Researcher: The target is a DUF4864 domain-containing protein from Cyanophyceae: MGEHFLSEPALVPNSAQSAERSLSAADLAAIQTVITQQITAFQADEAAMAFSFASPEIQARFQTADQFMDMVRSEYPSVYRPQSVNFEAVEIVQGSPVQAVTLLGPAGQWVTAFYQMERQADDTWRIAGCILIPLPGETI

The starting minibinder is: MDEEEVKKRLKKILEELLKKAKRNYNFAQDPDFVFDLAEYIAIKGYDPEYVKEMLKSVVNGYDDSFDDEIDEFVEAMKEYVEMVEESE

Backbone model:
């Protein structure tokens, strides 16, 4: 069942006490699918497709999908061209699902990407943030 | 210092770090997300050095001029987590 945590004010649960809904198996699969699809778009150099998976807030920070792609190429090489992609656990961090993904970068370097996921009003998912830490998986 | 004051200090340190960094856009450089992830790492009981490595990674153009502020953030985060755990 889709949850609407991110469509409500942060810090304030709904009057129904948010029902403390956890992520469903379908939510977890959808989150992995979104991240996989964006990485696939990077590998295909499809800037518009890759940009479409970013949250509206991220999209507002860039004027064009090409500017977003240029940033990813220069600053996120392990996301742009991973040699392997391994999904770790998802945790709720301050109301946001955070998906940890262990990546083997193009130069053989290990990094862990922490994707902040954002549920949209239509219950689809978008990437609201990504922080890379140069540590192997499961060190978190 | 109480829990709210420590949290405000932490957010101020982080905002100053991000201002001083040479910026390439990082789509994860939302200060609130960086704070939330640092807090998550610390509450889960991971080594505090992990927060330090995260901050070095997030601050584009890191050099040793950031070390005092990063160390201050890590120390304050430890203090904050202890307060949160005691209030639970």
């Amino acid at each position: 069942m889709g949850e609407h945590f991110l469509s409500e004010p942060a810090l304030v649960p709904n009057s129904a006490q948010s029902a403390e809904r956890s992520l469903s198996a379908a939510d977890l699969a959808a989150i992995q699918t979104v991240i996989t699809q964006q990485i696939t778009a990077f590998q295909a150099d499809e800037a518009a497709m890759a940009f479409s998976f970013a949250s509206p807030e991220i999209q507002a920070r860039f004027q064009t999908a090409d500017q977003f792609m240029d940033m990813v190429r220069s600053e996120y090489p392990s996301v742009y061209r991973p040699q392997s992609v391994n999904f770790e656990a998802v945790e709720i961090v301050q109301g946001s699902p955070v998906q940890a993904v262990t990546l083997l970068g193009p130069a053989g370097q290990w990094v862990t990407a922490f994707y902040q996921m954002e549920r949209q009003a239509d219950d689809t998912w978008r990437i609201a943030g990504c922080i890379l830490i140069p540590l192997p998986g499961e060190t978190i | 210092m109480d829990e709210e004051e420590v949290k405000k200090r932490l957010k101020k340190i982080l905002e100053e770090l991000l201002k001083k960094a040479k910026r390439n856009y990082n789509f994860a450089q939302d200060p609130d997300f960086v704070f939330d992830l640092a807090e998550y790492i610390a509450i889960k009981g991971y080594d505090p050095e992990y927060v330090k490595e995260m901050l070095k990674s997030v601050v584009n153009g890191y050099d040793d001029s950031f070390d005092d502020e990063i160390d201050e953030f890590v120390e304050a985060m430890k203090e904050y987590v202890e307060m949160v755990e005691e209030s639970e």

Modeller: All structures and binding outcomes here are computed predictions, not assay measurements.

Researcher: Where does the binder variant Y25E land relative to the starting sequence?

Modeller: Below it, by prediction. The binder's loop residue Tyr25 rests against the target's Phe62 and Met71, while the glutamate variant cannot be placed reliably. A charged carboxylate is probably a poor replacement for a ring beside these nonpolar side chains.

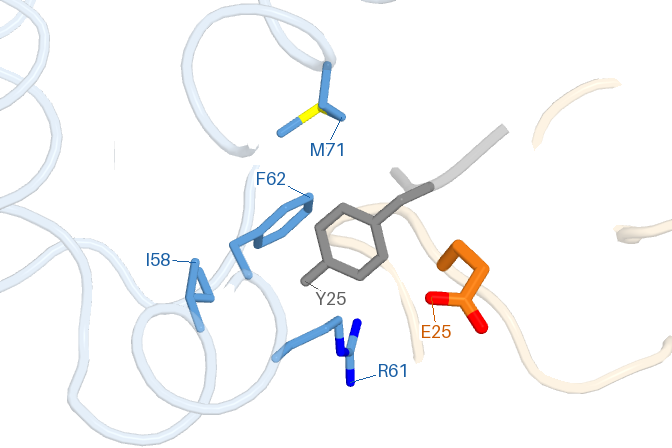
Y25E near the target's Phe62 and Met71, with the old side chain gray, the new one orange and target residues blue. Dashes in these pictures mark polar contacts in a single prediction; only those that persist from model to model count as bonds in the text.

Researcher: Does Y25V with F33L leave affinity intact?

Modeller: No, predicted affinity drops sharply, and the binding mode becomes uncertain. The binder loses the Tyr25 ring and that of Phe33, which sits in helix 2 against the target's Gln116 and Ile131. Smaller aliphatic side chains may cover too little surface, though the two effects cannot be separated.

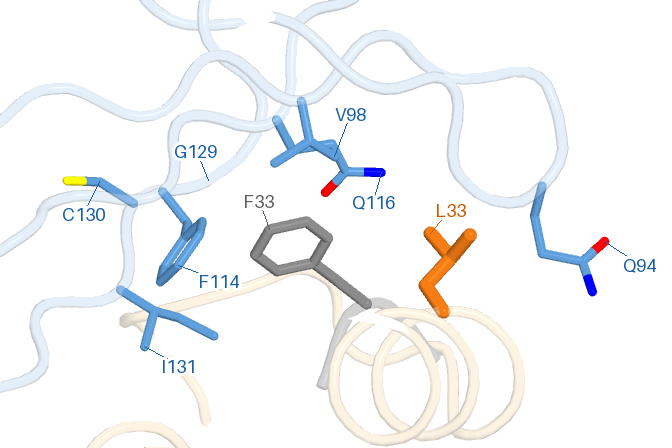
F33L near the target's Phe114, Gln116 and Ile131.

Researcher: In which direction does D30N shift affinity?

Modeller: Strongly upward, in the prediction. The binder's loop residue Asp30 sits close to the target's Glu57, so a neutral amide of similar size probably relieves charge repulsion. Asn30 only brushes the target's Arg61 and Gln116, but the binder's Phe33 gains contact with the target's Phe114 and Gly129. This variant becomes the parent sequence.

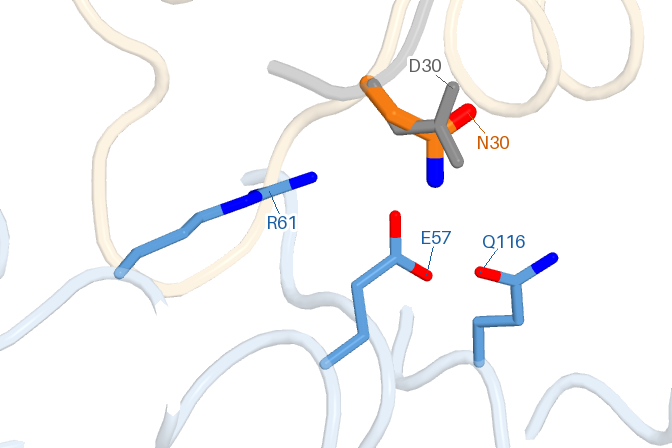
D30N near the target's Glu57, Arg61 and Gln116.

Researcher: Do Y25H, N26M, F27L and V58D together weaken or strengthen the grip?

Modeller: They are expected to weaken it greatly, and no dependable complex emerges. In the parent, the binder's Phe27 fills a pocket lined by the target's Ile58, Phe68, Met71, Tyr76, Ile127 and Cys130, with Tyr25 and Asn26 touching nearby. The binder's Val58, in helix 3, meets the target's Ile131. Underfilling the pocket or putting a charge beside Ile131 could each hurt, but neither is tested alone.

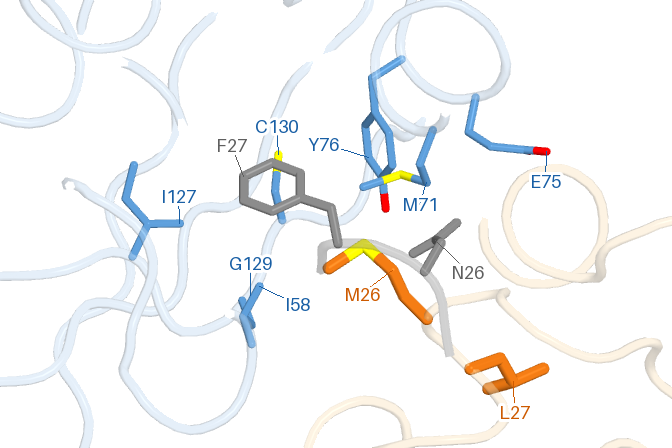
F27L and N26M laid onto the parent's pose, near the target's Ile58, Met71 and Tyr76.

Researcher: Where does A28V with M54W land relative to the parent sequence?

Modeller: Far below it, as modelled, with no clear placement on the target. The binder's Ala28 grazes the target's Tyr76, Cys130 and Ile131, while Met54 in helix 3 lies against the target's Ile131 and Ile133. A branched valine or a bulky tryptophan may fit badly, and either could be responsible.

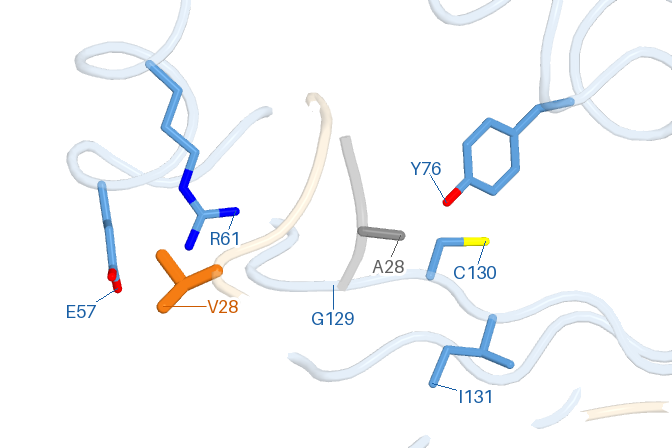
A28V laid onto the parent's pose, near the target's Tyr76, Cys130 and Ile131.

Researcher: Is affinity preserved with L37R?

Modeller: No, computed affinity falls steeply. The binder's Leu37, in helix 2, covers the target's Phe114 and Ile131. Arginine keeps those contacts and forms a salt bridge with the target's Glu91, while the binder's Gln29 gains a hydrogen bond to the target's Arg61. However, the binder's Phe33, Asp36 and Tyr40 each lose contact, with the target's Gly129, Gln94 and Glu91 respectively. The new bonds apparently cannot pay for a charge on this hydrophobic patch.

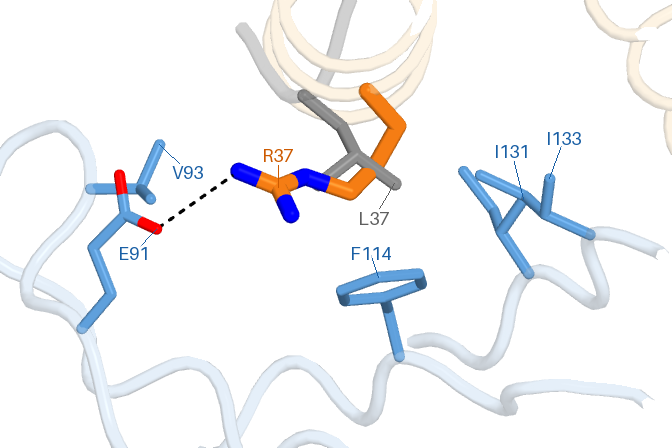
L37R near the target's Glu91, Phe114 and Ile131.

Researcher: Which way does M54R move affinity?

Modeller: A long way down, according to the prediction. The binder's Met54 lies on the target's Ile131 and Ile133, and with arginine the pose becomes unreliable. These strand isoleucines likely suit a flexible, nonpolar partner better than a charged one.

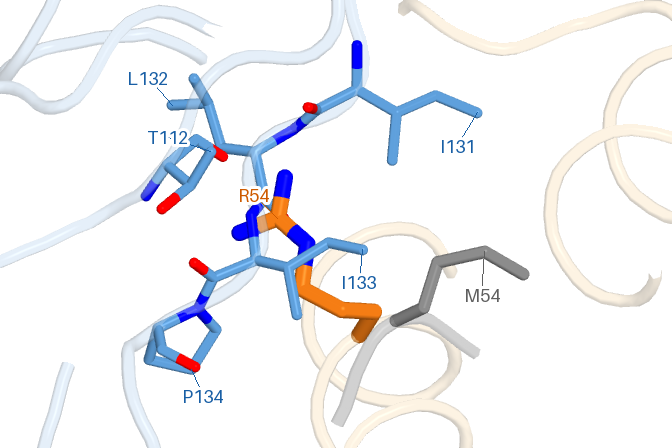
M54R laid onto the parent's pose, near the target's Ile131 and Ile133.

Researcher: Does L37D loosen or tighten the binder's hold?

Modeller: It loosens the predicted hold greatly, leaving no trustworthy pose. Aspartate puts a short, charged side chain where leucine covers the target's Phe114 and Ile131. Both charges fare badly, which suggests that binder position 37 needs to be hydrophobic.

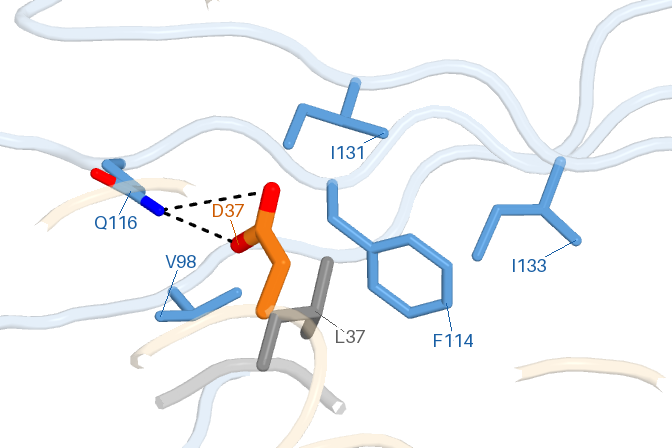
L37D near the target's Phe114 and Ile131.

Researcher: How does a variant with F27H, Q29R, D36S and M54N compare with the parent?

Modeller: It is predicted to fall far below, with its position unresolved. The binder's Phe27 and Met54 both become more polar at hydrophobic sites. Arg29 brings positive charge where Gln29 skims the target's Arg61, and Ser36 shortens a side chain that touches the target's Gln94. Any of these could contribute.

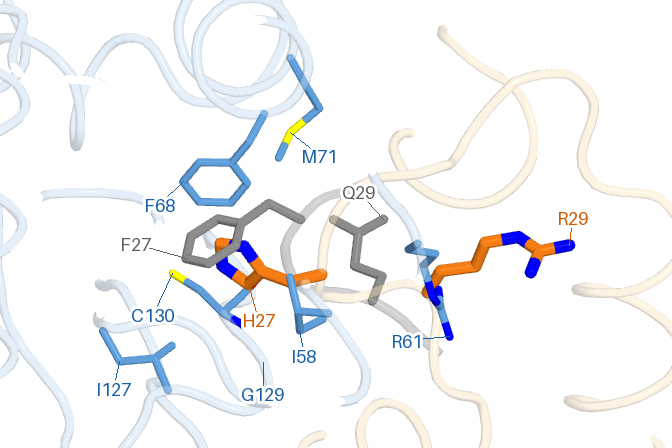
F27H and Q29R near the target's Ile58, Arg61, Phe68 and Met71.

Researcher: Does Q29Y with Y46S leave affinity intact?

Modeller: Predicted affinity actually increases. Where the binder's Gln29 only skims the target's Arg61, Tyr29 makes a backbone hydrogen bond to it and leans on the target's Ile131. The binder's Tyr40 gains a hydrogen bond to the target's Glu91, although Tyr25 leaves the target's Arg61 and Phe27 leaves its Tyr76 and Cys130. Binder loop position 46 has no steady contact either way, so Tyr29 is the likelier cause, though it is not isolated. Both substitutions join the parent sequence.

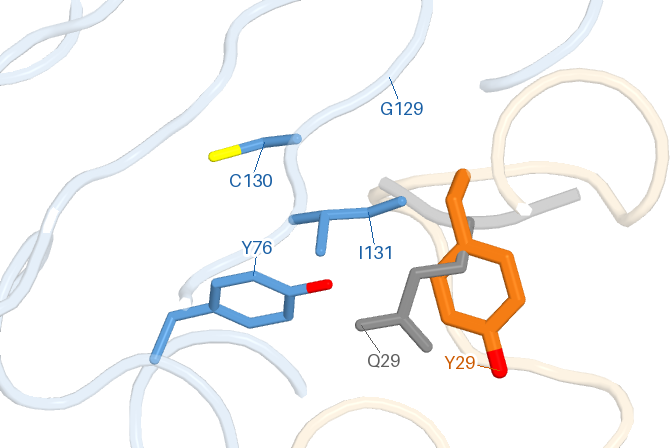
Q29Y near the target's Tyr76, Cys130 and Ile131.

Researcher: In which direction do F27S, A28Y, D36N and Y40W shift affinity?

Modeller: Upward, as computed. In the parent, the binder's Phe27 rests only on the target's Met71, and Ala28 on its Tyr76. Now Tyr28 fills the pocket, contacting the target's Ile58, Phe68, Met71, Tyr76, Ile127, Gly129 and Cys130. It adds a hydrogen bond to the target's Gln38 and keeps the backbone pairing with Cys130, while Ser27 makes only light contact.

The binder's Asn36 still touches the target's Gln94. Trp40 stays against the target's Glu91 and Val93 but loses the hydrogen bond, and the binder's Asn30 gains one to the target's Glu57. Refilling the pocket plausibly explains the gain, but no substitution is tested separately. All four are carried forward.

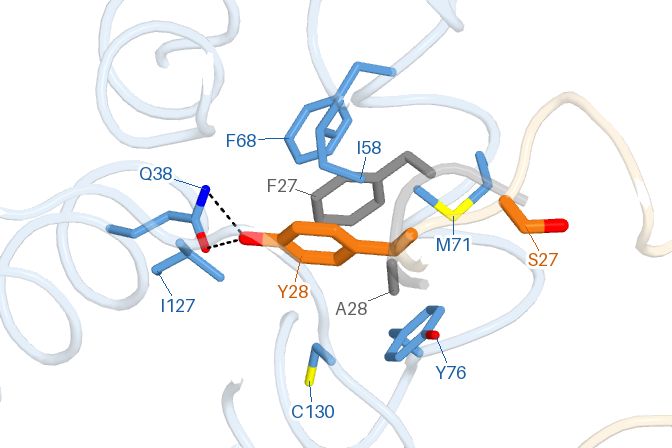
A28Y and F27S near the target's Gln38, Ile58, Phe68, Met71 and Tyr76.

Researcher: Does S46G with E53L weaken or strengthen the grip?

Modeller: Neither, the modelled grip is essentially unchanged. Binder position 46 still has no steady contact. In helix 3, Leu53 grazes the target's Ile133 and Pro134 as Glu53 does, plus Pro136, probably too lightly to matter. The parent stays.

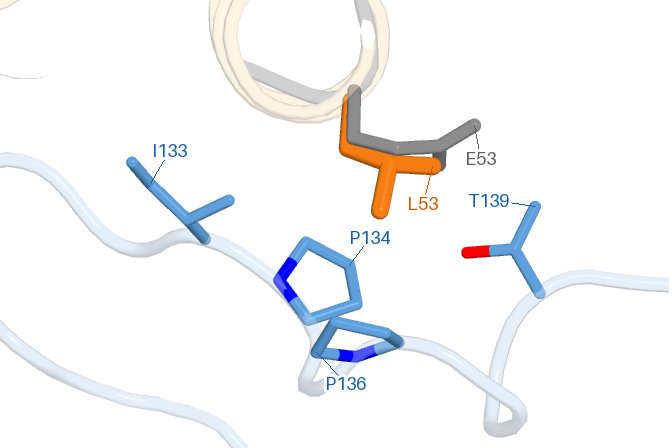
E53L near the target's Ile133, Pro134 and Pro136.

Researcher: Where does E39N with M54G land?

Modeller: Far below the parent in the prediction, without a convincing pose. The binder's Glu39, in helix 2, only brushes the target's Gln94, whereas Met54 rests on its Ile133. Glycine removes that side chain and may destabilize helix 3, making it the likelier cause, though that is unproven.

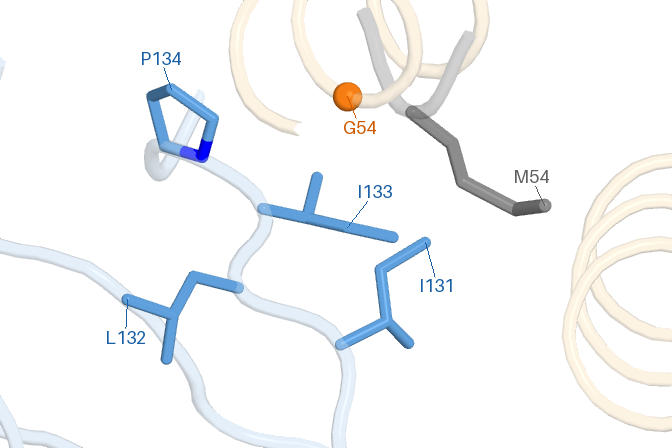
M54G near the target's Ile131 and Ile133.

Researcher: Does affinity hold with Y50M?

Modeller: Yes, predicted affinity is intact. The binder's Tyr50, in helix 3, lies against the target's Ile133. Methionine keeps that contact and also reaches the target's Phe114, so nonpolar bulk seems sufficient here. With no clear gain, the parent keeps tyrosine.

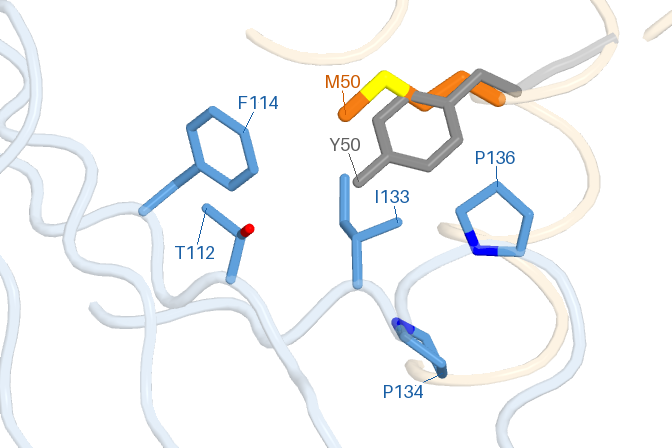
Y50M near the target's Phe114 and Ile133.

Researcher: Which way does R9K shift affinity?

Modeller: In neither direction, by prediction. This helix 1 position keeps its charge and has no steady target contact with either residue. The binder's Ser27 gains a hydrogen bond to the target's Arg61, without evident benefit. The parent stays.

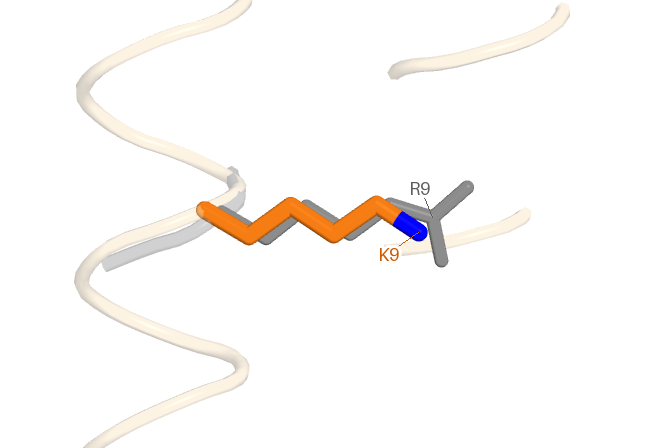
R9K, with no target residue close enough to be drawn.

Researcher: Does E53D with E88H loosen or tighten the hold?

Modeller: Neither, the expected hold is about the same. The binder's Asp53 skims the target's Ile133 and Pro134 just as glutamate does, and the binder's terminal residue 88 makes no steady contact before or after. Neither substitution is kept.

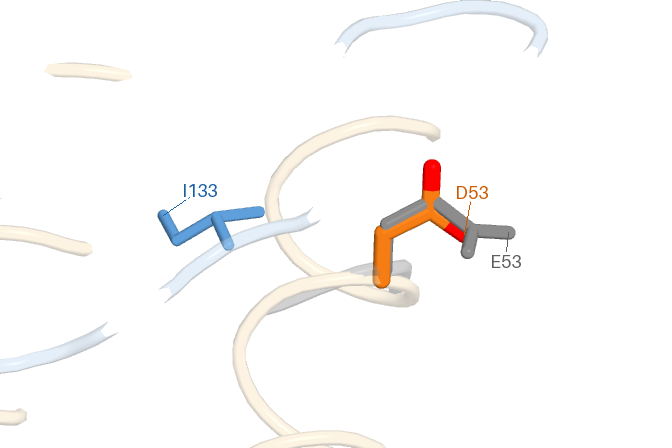
E53D near the target's Ile133.

Researcher: Which design is best overall?

Modeller: The one carrying F27S, A28Y, Q29Y, D30N, D36N, Y40W and Y46S, which has a confident predicted interface and is computed to bind far better than the start: MDEEEVKKRLKKILEELLKKAKRNYNSYYNPDFVFNLAEWIAIKGSDPEYVKEMLKSVVNGYDDSFDDEIDEFVEAMKEYVEMVEESE

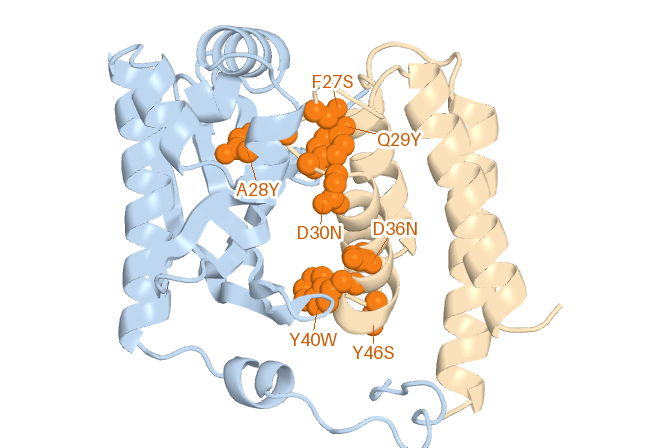
The final complex, with the target pale blue, the binder pale orange and side chains that differ from the start as orange spheres.

Researcher: What does this target want from a binder?

Modeller: The predictions favor an aromatic ring in the pocket formed by the target's Ile58, Phe68, Met71 and Tyr76. The binder's Tyr28 supplies it, along with hydrogen bonds to the target's Gln38 and the backbone of its Cys130. Binder position 30 does better as a neutral amide beside the target's Glu57.

They also favor nonpolar cover over the target's Phe114, Ile131 and Ile133, provided by the binder's Tyr29, Phe33, Val34, Leu37, Met54 and either tyrosine or methionine at 50. Around this core, the binder's Trp40 meets the target's Glu91 and Val93, Arg23 forms a salt bridge with the target's Glu75, and Ser57 hydrogen-bonds to the backbone of the target's Leu132.

Binder positions 9, 46, 53 and 88 tolerate the changes tried. The predictions argue against an acid at 30, either charge at 37 and arginine at 54, and every variant that replaces Met54 fares much worse.